User: How does this 82-residue minibinder sit on its target, a bacterial DUF2283 domain-containing protein?

Target: MAKKSTVRVWYDKEADFLEVIFEKKPGYFRETSHDQVMEKVDRNGHVIGFHILRASRIRKPLEVHLA

Starting design: QLSAKERAVRRKLRRRRNRKAKMSEFTAEPPAGGADNPDNFILDINDDDDEDEEDRRILRMIRRILRPLVRLFLRLLRRKRQ

Computed backbone of the complex, before any changes:
């Protein structure tokens, strides 16, 4: 199998904030159906990352609906 | 209201630029044998040994959160390639 994807993750313990980056390219953040999750989308609307607020407080499986 | 949440996140991130933050890389790949099921993937950490117990707890939390997000991303990536 030839396909590998690298996911970069930045966790800030002080802010309890998790940044997830699938692709490093320009985009903007918008809210998702989950109030702790912001999604980063490129100008075509494709998801390229996430911001997770208060990451340590997430105890249930994440359900995120894409626009 | 939507931009209010984003402004709160940006204020907190400003402190991050001046503090040590944990940066980790994960590799998401299909299992050996060439199965192309996005629900069945290996999520490996490109980090090494000699980590504190606190770091291990943090990585477990991160992996728990990442698994559904990576699964979703891999499904979207496959649909884009078609």
């Amino acid at each position: 199998m030839a396909k590998k994807s690298t996911v970069r993750v930045w966790y800030d313990k002080e802010a309890d904030f998790l940044e997830v980056i699938f692709e490093k390219k320009p985009g903007y953040f918008r809210e998702t159906s989950h109030d702790q999750v912001m999604e980063k989308v490129d100008r075509n609307g494709h998801v390229i990352g996430f911001h997770i607020l208060r990451a340590s407080r997430i105890r249930k499986p994440l359900e995120v609906h894409l626009a | 209201q939507l931009s209010a949440k984003e402004r709160a996140v940006r204020r907190k991130l400003r402190r991050r630029r001046n503090r040590k933050a944990k940066m980790s890389e994960f590799t998401a790949e299909p299992p050996a044998g060439g199965a192309d099921n996005p629900d069945n993937f290996i999520l490996d950490i490109n980090d090494d040994d000699d980590e504190d117990e606190e770091d291990r707890r943090i990585l477990r939390m991160i992996r728990r959160i990442l698994r559904p997000l990576v699964r979703l991303f891999l499904r979207l990536l496959r649909r884009k390639r078609q």

Advisor: The binder's strand, K22 to E29, pairs with target S5 to Y11. Its first helix touches target F17 and L53, and its second lies along a largely hydrophobic surface. All structures and binding outcomes here are computed predictions, not measurements.

User: Binder F26 pairs backbones with target V7 and rests on target V9. Is F26L predicted to bind more weakly than the starting design, or more strongly?

Advisor: More weakly, most likely. No reliable pose emerges, but leucine may cover target V9 less fully than the ring does.

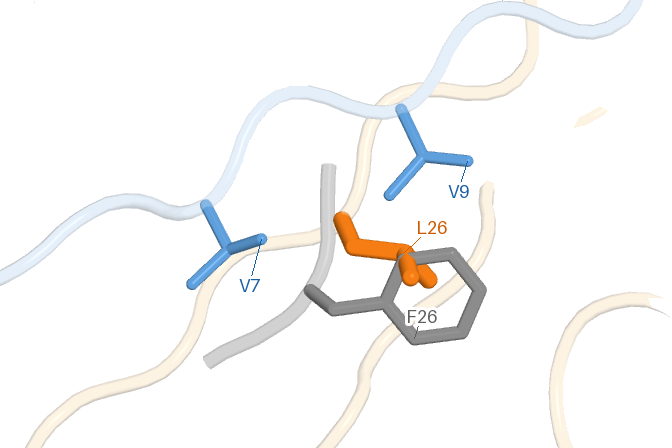
F26L near target V7 and V9, with the old side chain gray, the new one orange and target residues blue. Throughout, dashed lines are the polar contacts of just the one model drawn; the text goes by what most predictions agree on, which may be fewer bonds.

User: Binder E54 forms a salt bridge with target K13. What would you expect E54K to do to binding?

Advisor: Probably weaken it. The mutant's placement is uncertain, though lysine would presumably turn an attraction into a repulsion.

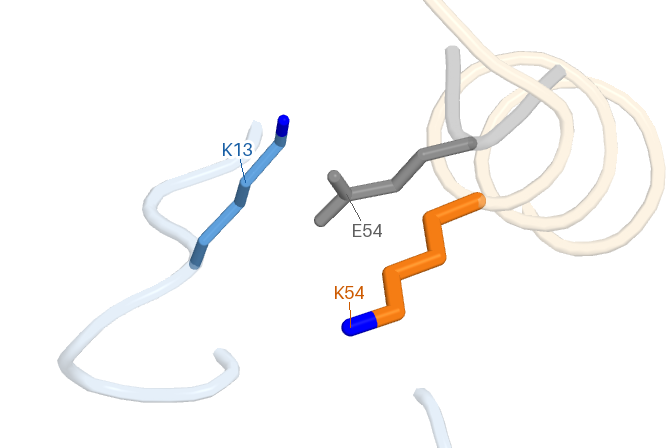
E54K beside target K13.

User: Binder I65 nestles among target L18, I52, A55 and I58. Is I65F expected to be worse at binding?

Advisor: Yes, it is predicted to be worse, with no dependable pose. A rigid ring may not fit this hollow.

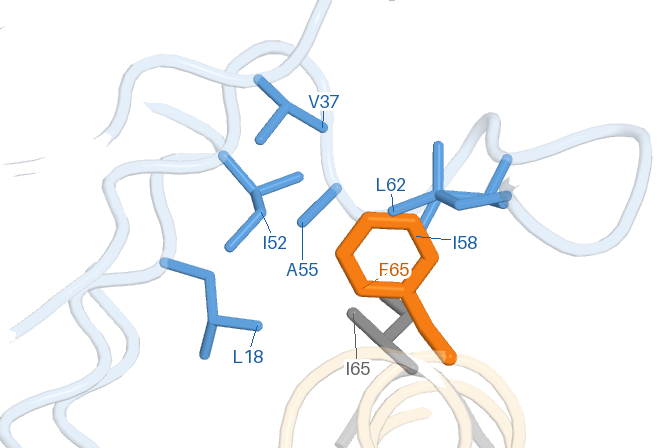
I65F among target L18, I52, A55 and I58.

User: Back at binder F26, over target V9, would F26H hurt binding?

Advisor: Yes, it's predicted to hurt, leaving the contacts unclear. With leucine also falling short, this position seems to favor a large, nonpolar ring.

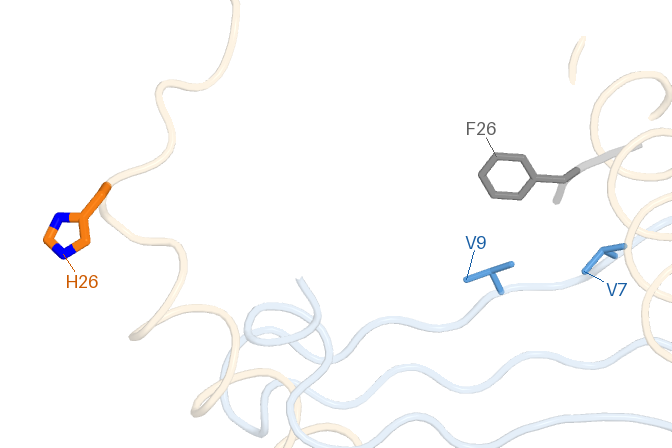
F26H laid onto the earlier design's pose, by target V7 and V9.

User: Binder A21, in a loop, only grazes target Y11. Would A21Y make predicted binding weaker or stronger?

Advisor: Probably neither. Tyrosine makes a backbone hydrogen bond with target Y11 and lies against Y11 and K13. Salt bridges to target R8 and K4 disappear, perhaps cancelling the gain.

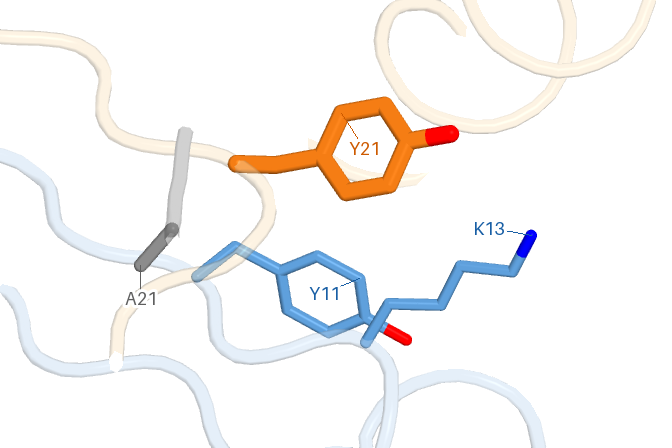
A21Y by target Y11 and K13, with the old binder laid onto the new pose.

User: Binder I58 touches target Y11 and K13. What should I58Y do to binding, if anything?

Advisor: Probably nothing. Tyrosine keeps only target Y11, while binder V9 picks up target H51. The site appears to tolerate a ring without rewarding it.

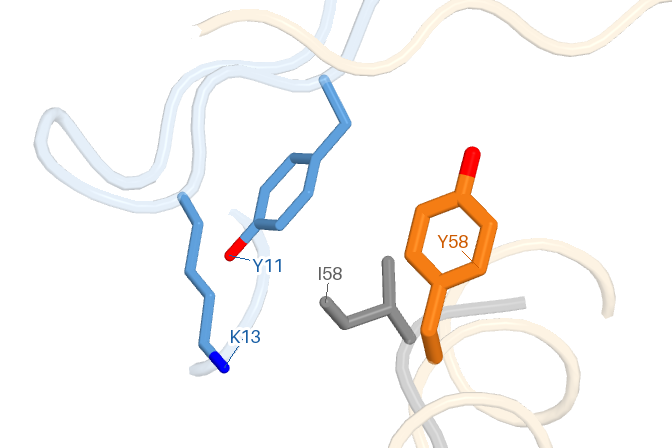
I58Y beside target Y11 and K13.

User: Binder L66, in the second helix, contacts target V9 and V20. Is L66P predicted to be a poorer binder?

Advisor: Yes, it is expected to be, and it has no trustworthy pose. Proline lacks the backbone hydrogen a helix needs and probably distorts this one.

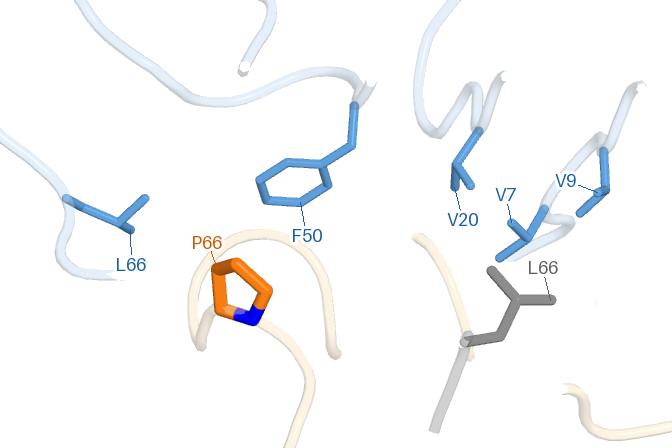
L66P laid onto the earlier design's pose, near target V7, V9 and V20.

User: Binder M61 lies against target Y11, A55 and S56. Would M61Y hurt binding?

Advisor: Yes, it is expected to. The geometry is unresolved, but tyrosine may be too bulky where methionine can bend to fit.

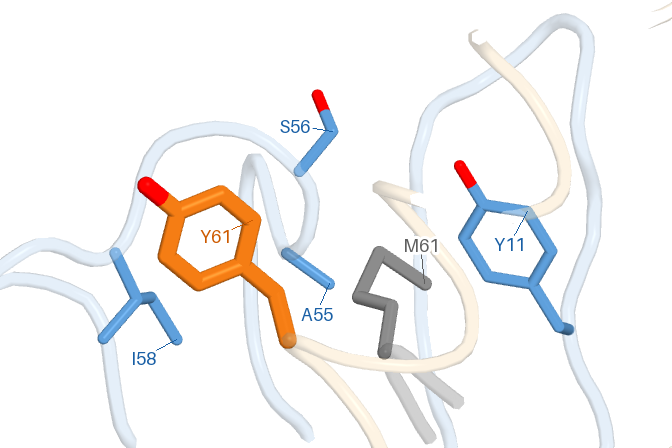
M61Y among target Y11, A55 and S56.

User: Binder L74 has no consistent target contact. Would L74N weaken predicted binding or strengthen it?

Advisor: Weaken it, most likely, with no clear pose. Contacts don't explain this; asparagine, a poor helix former, might destabilize the second helix.

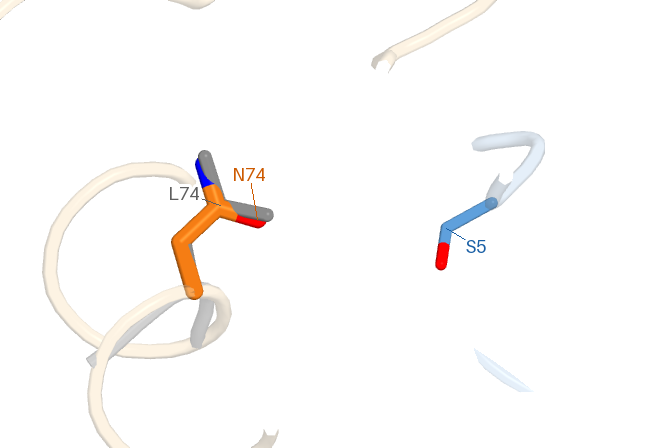
L74N with target S5.

User: Binder F73 leans on target F22. What do you expect from F73Y?

Advisor: Stronger binding is predicted, so this mutant replaces the starting design as the current lead. The ring keeps target F22 and adds packing and a hydrogen bond with target E23, plausibly thanks to the new hydroxyl.

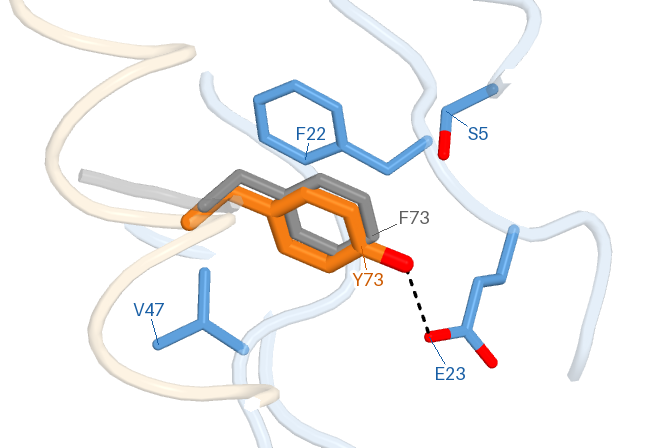
F73Y beside target F22 and E23.

User: Binder M61 has target Y11, A55 and S56 around it. Is M61A worse than the current lead?

Advisor: Yes, predicted binding is far worse, and the placement is unreliable. Alanine probably leaves a gap. Given the tyrosine result, the site seems to need both reach and flexibility.

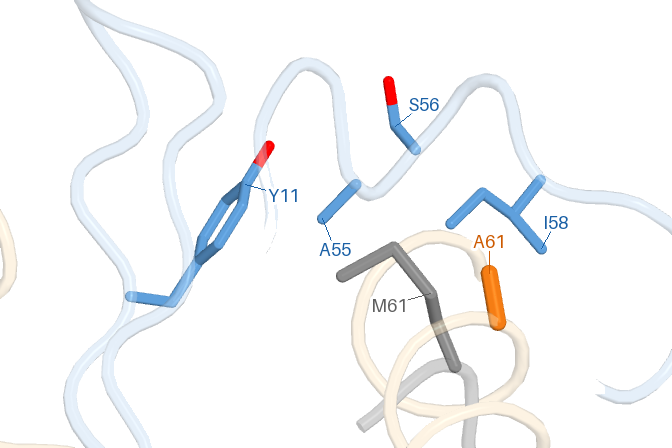
M61A among target Y11, A55 and S56.

User: Binder V70 just brushes target V7 and F22. Would V70K hurt?

Advisor: Yes, it's predicted to hurt badly. No convincing complex emerges, but putting a charge beside these nonpolar residues could be costly.

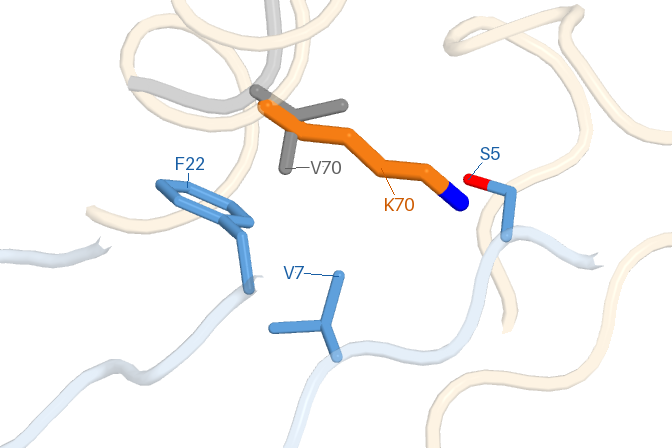
V70K near target V7 and F22.

User: In the current lead, binder V9 touches target F17. Is V9I expected to make binding weaker or stronger?

Advisor: Most likely neither. Isoleucine keeps target F17 and reaches L53, but packing elsewhere on target T6 and K13 is lost, possibly offsetting that.

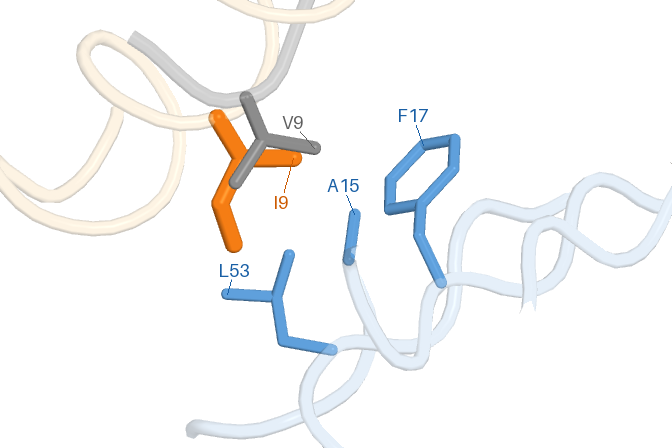
Binder V9I beside target F17 and L53.

User: Binder S24 pairs backbones with target V9. What would S24F do to predicted binding?

Advisor: Probably strengthen it greatly, and it joins F73Y in the current lead. Its own contact is unchanged and doesn't explain the gain, though phenylalanine may stabilize the strand. Elsewhere, binder K5 gains a salt bridge with target E31 and hydrogen bonds to the backbone of target H34 and V37, while some packing on target I52 and E23 goes.

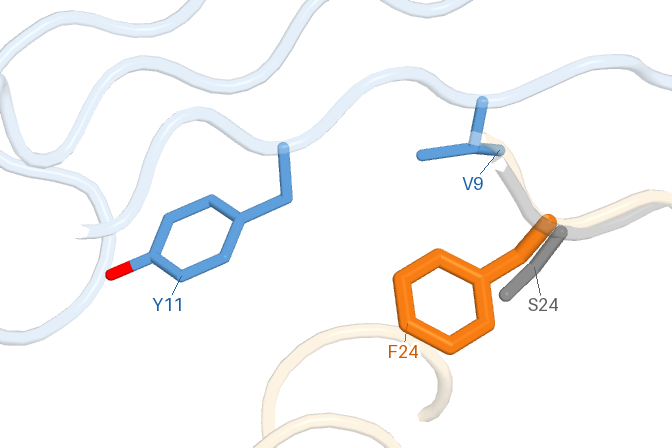
S24F by target V9 and Y11.

User: Binder L69 rests on target F50 and L62. Is L69Y expected to bind worse than the current lead?

Advisor: Yes, according to the prediction. Tyrosine keeps both and adds target V37, but binder M61 loses target A55, R64 its hydrogen bond to target I58, and R15 its contact with target A15. The larger ring may nudge the binder out of place.

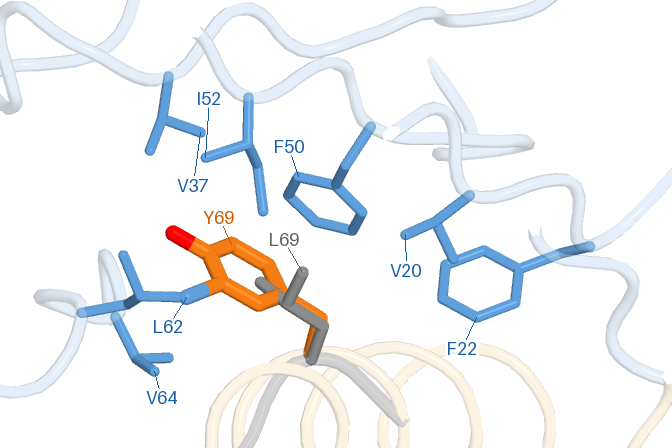
L69Y among target V37, F50 and L62.

User: Binder K12, in the first helix, lies across target A15, F17 and L53. Would K12F hurt binding?

Advisor: No, it is predicted to help, and the current lead takes it on. Phenylalanine contacts target W10, D12, F17, E19 and H51. This aromatic-rich patch probably suits a ring better than a flexible, charged chain.

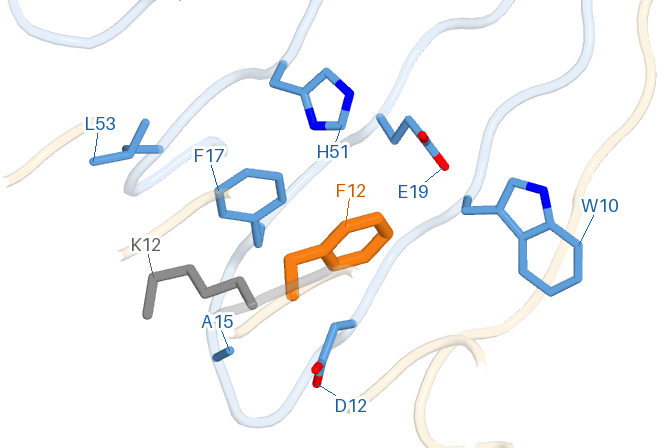
K12F among target W10, F17 and H51.

User: Binder M23 sits against target R8 and W10. Would predicted binding be weaker with M23F, or stronger?

Advisor: Probably neither, so methionine stays. The ring touches the same residues, suggesting either side chain covers them adequately.

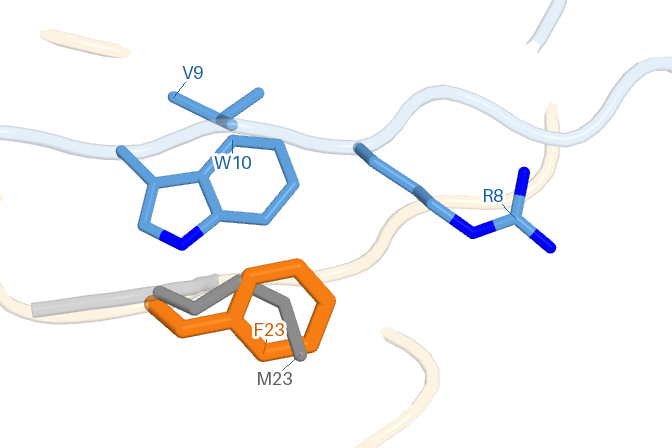
M23F beside target R8 and W10.

User: Binder V9 now contacts target F17, F29, M38 and H51. What would you expect of V9I in this setting?

Advisor: Probably no real change. Isoleucine keeps the same partners. Binder L2 and K5 gain packing on target E31, but K5 loses its hydrogen bonds to the target backbone, perhaps an even trade.

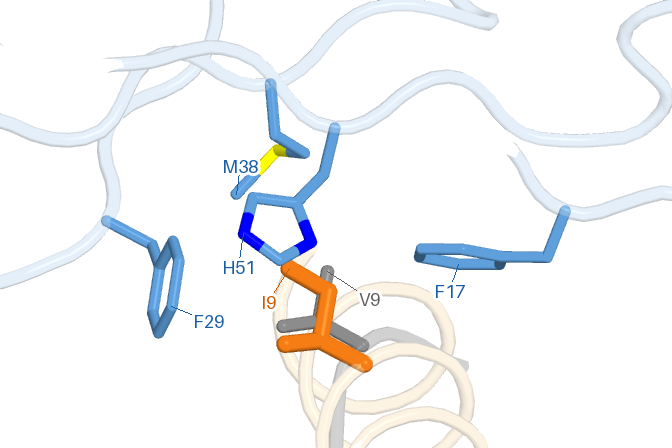
Binder V9I among target F17, F29, M38 and H51.

User: Which design ranks best overall?

Advisor: The one carrying K12F+S24F+F73Y, predicted to bind far better than the starting design: QLSAKERAVRRFLRRRRNRKAKMFEFTAEPPAGGADNPDNFILDINDDDDEDEEDRRILRMIRRILRPLVRLYLRLLRRKRQ

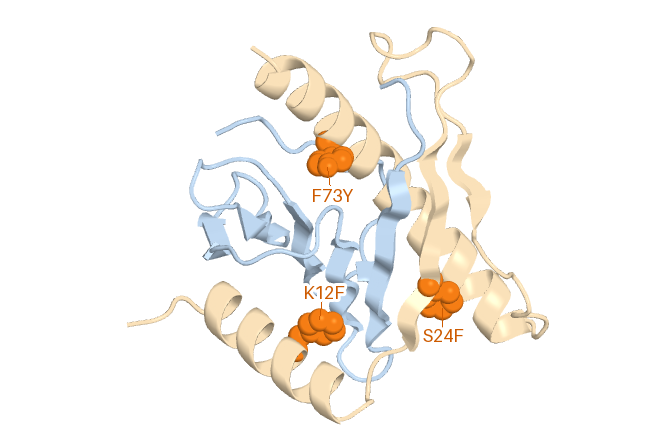
The whole complex, target pale blue and binder pale orange, with the K12F+S24F+F73Y side chains as orange spheres.

User: What does this target want from a binder?

Advisor: The predictions favor a strand paired with target S5 to Y11, with phenylalanine at binder positions 24 and 26. On the first helix, they favor an aromatic ring at 12, facing target W10, F17 and H51.

On the binder's second helix, they favor an acidic residue at 54 opposite target K13, flexible methionine at 61, aliphatic side chains at 65, 66 and 69 against the hydrophobic surface, and tyrosine at 73 to hydrogen bond with target E23.

They disfavor rings at binder positions 61, 65 and 69, lysine at 54, proline at 66 and asparagine at 74, and especially alanine at 61 or lysine at 70. The larger side chains tried at 9, 21, 23 and 58 make little predicted difference, so a new contact alone is a poor guide to a substitution's value.